# Minibinder design against an Arthrobacter Hpt domain-containing protein

Target, the Hpt domain-containing protein from Arthrobacter: MSIPSPMSSDGGVSRFLPAAPLGHAGLAADFGVQDLVLVDPAVLKDLEDQLDGRAVAQRFVSDYKDMWEQRFRRLAAAVAVQDWPTAMDAVISLKISSSMVGAQRLAWLAESLEKLIRREDYTTGNALLADIAEHGGQTIRELRFIYLEAAE

Starting binder: GKLFIEVAELVKEKMKERVKDPEFRAEVLKSDESLYLILERLLDEVLEEEGIPPSEVNVKRVVNYLFFLFTDRNKIKILKQ

All structures and binding effects described here are computed, not measured.

Step 1. G1D and I5M change the binder's N-terminus and helix 1, where Gly1 grazes target Asp49 and Gln50, and Ile5 rests on target Leu51. Predicted binding after the pair: reduced. The variant cannot be placed reliably on the target, so contacts offer no explanation. The starting binder remains the template, the best design so far.

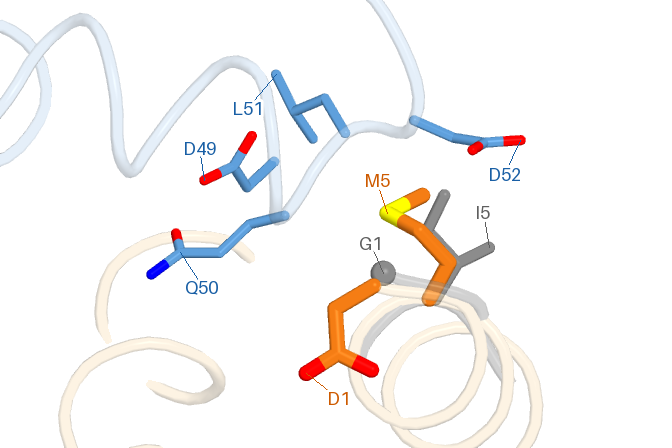
G1D and I5M overlaid on the earlier pose, with old side chains gray, new ones orange, and target Asp49, Gln50, Leu51 and Asp52 blue. Only one of the repeated predictions is pictured each time, with dashes for its possible hydrogen bonds; the text follows the consensus of the predictions, so the two can differ.

Step 2. N64Y replaces a helix 4 asparagine that lies against target Ile96 and Met100. The edit leaves the predicted interaction about as strong as before. The tyrosine also reaches target Ser99, but binder Phe67 loses target Ile92, perhaps cancelling any gain. The template stays.

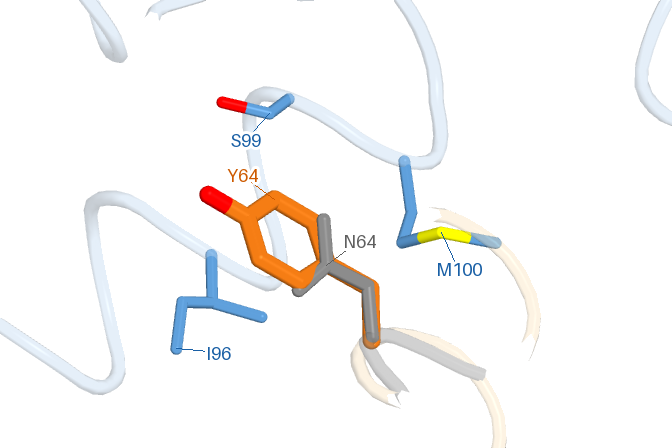
N64Y near target Ile96, Ser99 and Met100, with the old binder laid onto the new pose.

Step 3. D32N alters helix 3, where Asp32 forms a salt bridge with target Arg74 and sits against target Asp89, hydrogen bonding to it through the binder backbone. The binder bearing D32N is predicted to stick better than the template. Asn32 gives up the salt bridge, keeps the Asp89 contacts and adds a hydrogen bond to that residue's backbone. Ending the repulsion between two carboxylates, together with the new bond, probably outweighs the loss. D32N joins the template.

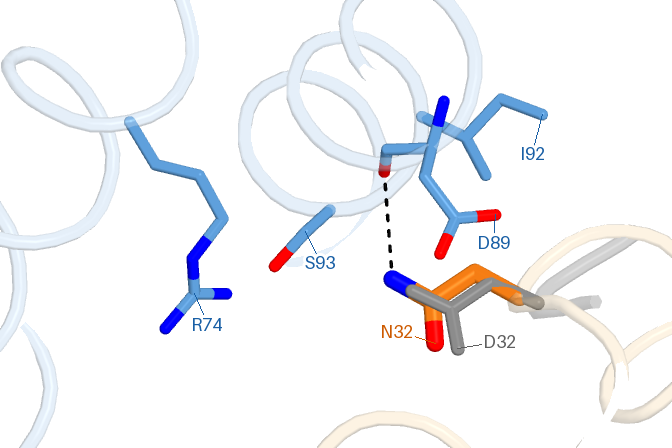
D32N beside target Arg74, Asp89, Ile92 and Ser93.

Step 4. F67M removes a helix 4 ring that covers target Ile92, Ser93 and Ile96. The resulting binder is modelled as about as tight as the template. Met67 only skims the two isoleucines, while binder Asn32 gains contact with target Ile92, which may help compensate. Phe67 is retained.

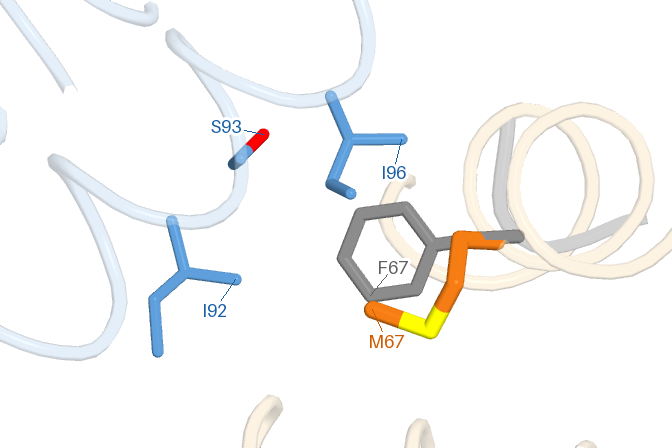
F67M beside target Ile92, Ser93 and Ile96.

Step 5. I5Q and F68M replace Ile5, which touches target Leu51, and Phe68 of helix 4, which touches target Phe60 and Ser97. Computed binding after these edits: greatly improved. Gln5 hydrogen bonds to the backbone of target Gln50, and Met68 adds target Met100 to the ring's former partners. Binder Arg61 leaves its salt bridge with target Asp46, settles against Met100, and hydrogen bonds to Gln50 and the Met100 backbone. A flexible methionine may fit this hydrophobic patch better while glutamine anchors helix 1, but their shares cannot be separated. Both are carried forward.

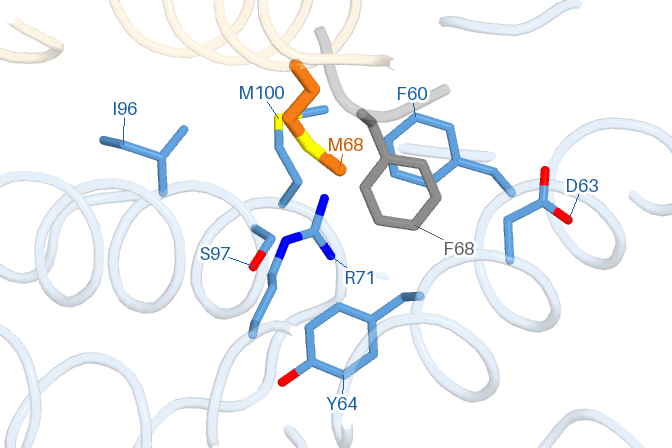
F68M among target Phe60, Tyr64, Ser97 and Met100.

Step 6. N64I puts a branched hydrocarbon where binder Asn64 meets target Ile96 and Met100. The thing to know about N64I is that it sharply weakens the predicted interaction. Ile64 touches the same residues, so contacts do not explain the drop. Since tyrosine is tolerated, size is a less likely cause than branching near the backbone or the lack of a polar group. The edit is dropped.

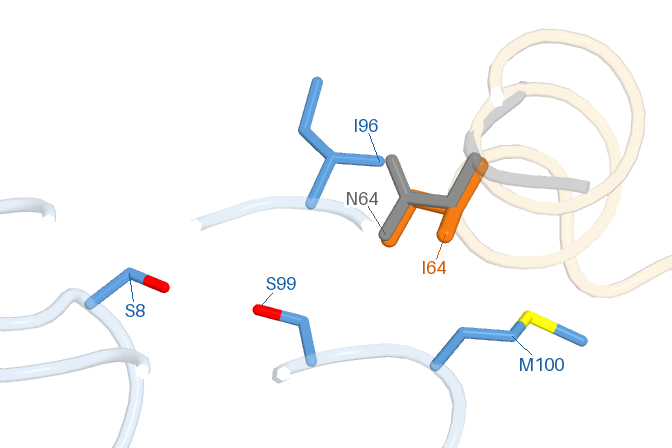
N64I near target Ile96, Ser99 and Met100.

Step 7. Q5M and M68F replace Gln5, bonded to the backbone of target Gln50, and Met68, seated on target Phe60, Ser97 and Met100. The binder bearing both is expected to stick far worse than the template. Met5 loses the hydrogen bond and merely brushes target Gln50 and Leu51, while neither Phe68 nor binder Arg61 packs against Met100. Either loss could be responsible, and the template is unchanged.

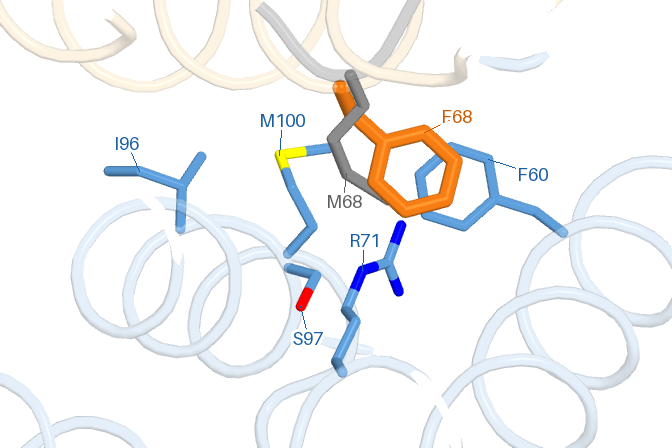
M68F among target Phe60, Ile96, Ser97 and Met100.

Step 8. F4I and E33Y change Phe4 in helix 1, which leans on target Gln50, and Glu33 in helix 3, which pairs with target Arg118. The result is a far looser predicted binder than the template. Ile4 still meets Gln50, but the pose shifts, with Tyr33 touching target Ser14 and Leu17 and hydrogen bonding to the Ser14 backbone. Binder Gln5 and Arg61 lose their bonds to Gln50. The missing salt bridge may have held the binder in register, though F4I could also contribute. Neither edit is kept.

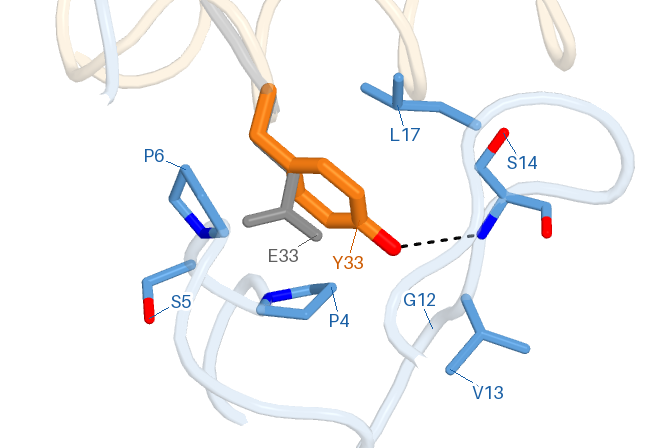
E33Y near target Gly12, Ser14 and Leu17, with the old binder laid onto the new pose.

Step 9. I38N in helix 3 and T71E in helix 4 replace residues that have no lasting contact with the target. Modelled binding after the pair: improved. Asn38 remains uninvolved, whereas binder Glu71 forms a salt bridge with target Arg71 and a hydrogen bond with target Ser93. Binder Arg73 also pairs with target Asp89. These complementary charges suggest T71E as the cause, although it is not tested alone. Both edits enter the template.

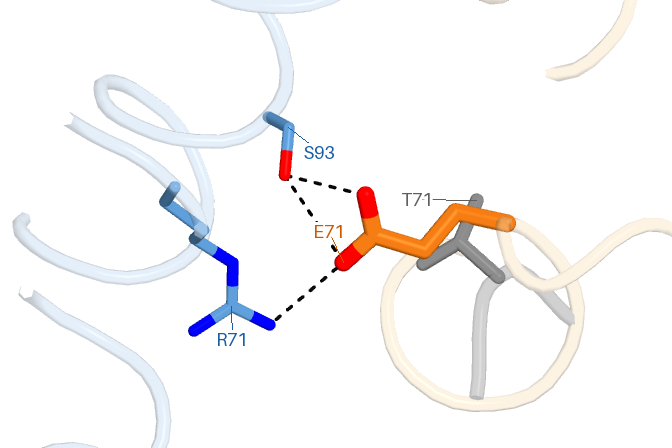
T71E beside target Arg71 and Ser93.

Step 10. E71W swaps that glutamate, the partner of target Arg71 and Ser93, for a large neutral side chain. The edit greatly weakens the computed interaction. Trp71 finds no stable contact, and the bridge from binder Arg73 to target Asp89 disappears too. This supports a role for the carboxylate, though tryptophan's bulk may carry its own cost. Glu71 stays.

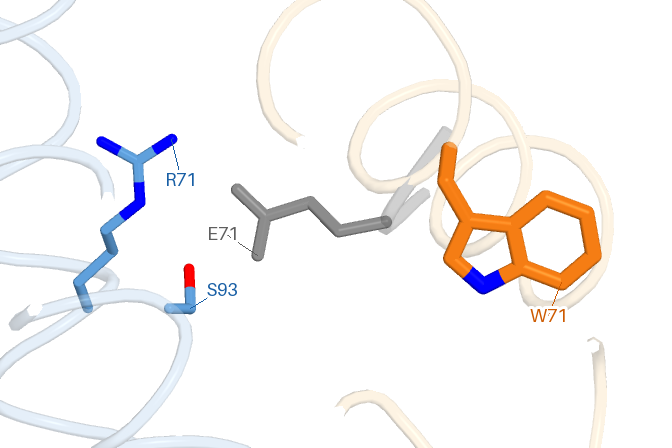
E71W beside target Arg71 and Ser93.

Step 11. Y65V and M68V shorten two helix 4 residues: Tyr65, against target Leu51, Phe60 and Met100, and Met68, against target Phe60, Ser97 and Met100. This binder is predicted to stick worse than the template. Val68 keeps the same partners, but Val65 reaches only Met100. Lost coverage of Leu51 and Phe60 is a plausible cause, as is valine's poor fit to helices. Both edits are discarded.

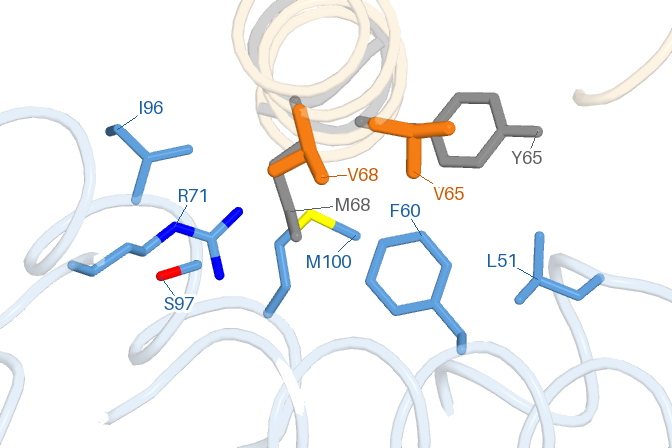
Y65V and M68V near target Leu51, Phe60, Ser97 and Met100.

Step 12. N64Y returns on the current template, where Asn64 still contacts target Ile96 and Met100. The resulting binder is computed to be about as tight as the template. The tyrosine again adds target Ser99, while neighbouring binder Tyr65 loses Met100, possibly an even trade. Asn64 remains.

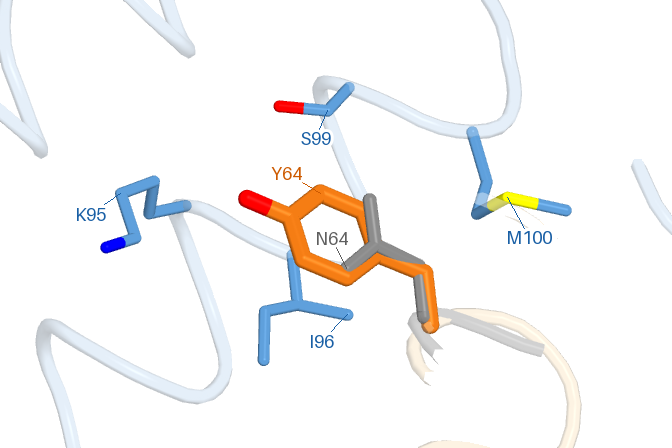
N64Y near target Lys95, Ile96, Ser99 and Met100.

Step 13. N58V and N64Y change loop residue Asn58, which just reaches target Gln50, along with Asn64 on target Ile96 and Met100. Predicted binding after the two: essentially unchanged. Val58 is just as peripheral, and the tyrosine behaves as in step 12, so N58V seems to add little. Neither is adopted.

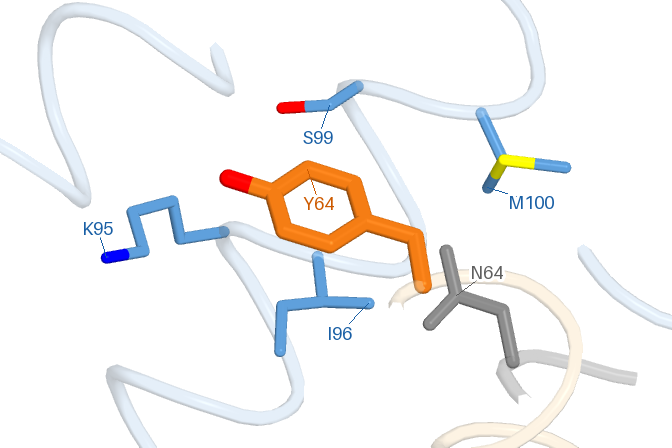
N64Y in the double variant, near target Lys95, Ile96, Ser99 and Met100.

Step 14. N58Q and M68W enlarge Asn58, at the edge of target Gln50, and Met68, on target Phe60, Ser97 and Met100. Together they weaken the modelled interaction. Gln58 hydrogen bonds to Gln50, and Trp68 additionally reaches target Tyr64. However, binder Arg61 trades its bonds with Gln50 and the Met100 backbone for target Asp46, and binder Gly1 loses a backbone hydrogen bond with target Asp49. The new contacts may displace more useful ones. The template stands.

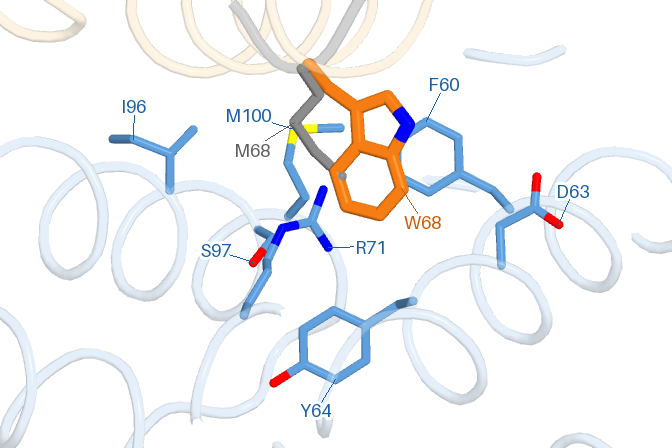
M68W among target Phe60, Tyr64, Ser97 and Met100.

Step 15. S31H and F67L replace loop residue Ser31, in faint contact with target Asp89, and Phe67, across target Ile92, Ser93 and Ile96. The binder bearing them is expected to stick far worse than the template. His31 stays marginal and Leu67 holds only Ile96. Binder Tyr65 loses target Met100, and binder Arg73 loses its bridge to Asp89. Methionine at 67 also sheds packing, without a predicted penalty, so these indirect losses or the histidine may matter more than the missing ring. The pair is set aside.

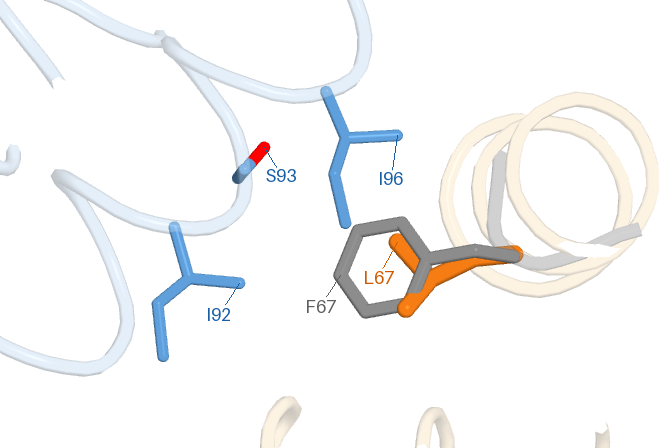
F67L beside target Ile92, Ser93 and Ile96.

Step 16. Q5Y and M68F replace Gln5, now hydrogen bonded to target Asp52 and the backbone of target Gln50 and Leu51, and Met68, on target Phe60, Ser97 and Met100. The result is a much looser predicted binder than the template. Tyr5 lies against Gln50 and Leu51 but keeps only the Leu51 hydrogen bond. Phe68 retains the same partners, yet binder Arg61 leaves Met100 for target Asp46, and binder Tyr65 loses Phe60. The rings probably disturb the surrounding network, and neither is kept.

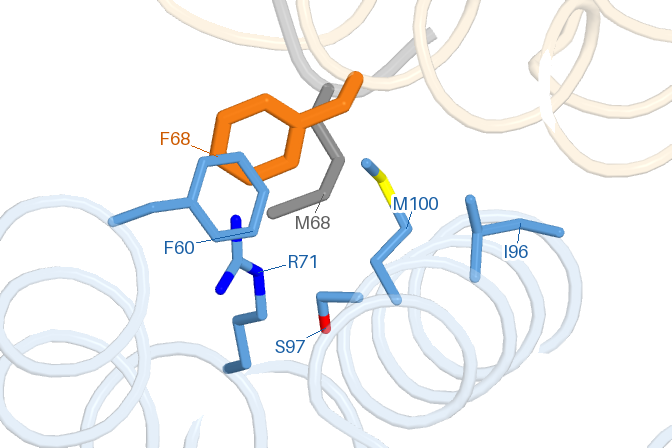
M68F near target Phe60, Ile96, Ser97 and Met100.

The best design overall is the template from step 9. It carries I5Q, D32N, I38N, F68M and T71E, has a confidently modelled interface, and is predicted to bind far better than the starting binder.

Final binder: GKLFQEVAELVKEKMKERVKDPEFRAEVLKSNESLYLNLERLLDEVLEEEGIPPSEVNVKRVVNYLFMLFEDRNKIKILKQ

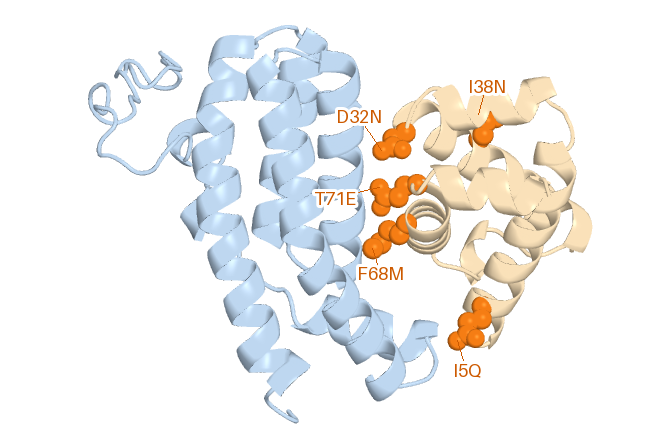
The final complex, with the target pale blue, the binder pale orange and side chains that differ from the start as orange spheres.

Against this target, the predictions favor a largely hydrophobic helix 4 face. Binder Tyr65 and a flexible Met68 cover target Leu51, Phe60 and Met100, while binder Phe67 and, from helix 3, Tyr36 meet target Ile96. Position 67 also accepts methionine, and position 64 takes asparagine or tyrosine.

Around that face, they favor matched polar groups: a neutral amide at binder position 32 beside target Asp89, glutamates at 33 and 71 for target Arg118 and Arg71, and arginine at 73 for Asp89. Binder Gln5 and Arg61 supply hydrogen bonds to the target's backbone. The preferences at 5, 33, 65 and 68 rest on paired edits, and those at 36, 61 and 73 on modelled contacts alone.

The predictions disfavor aspartate at binder position 32, isoleucine at 64 and tryptophan at 71. With less certainty, they also argue against replacing Gln5 or Glu33, shrinking Tyr65, combining His31 with Leu67, or placing an aromatic ring at 68.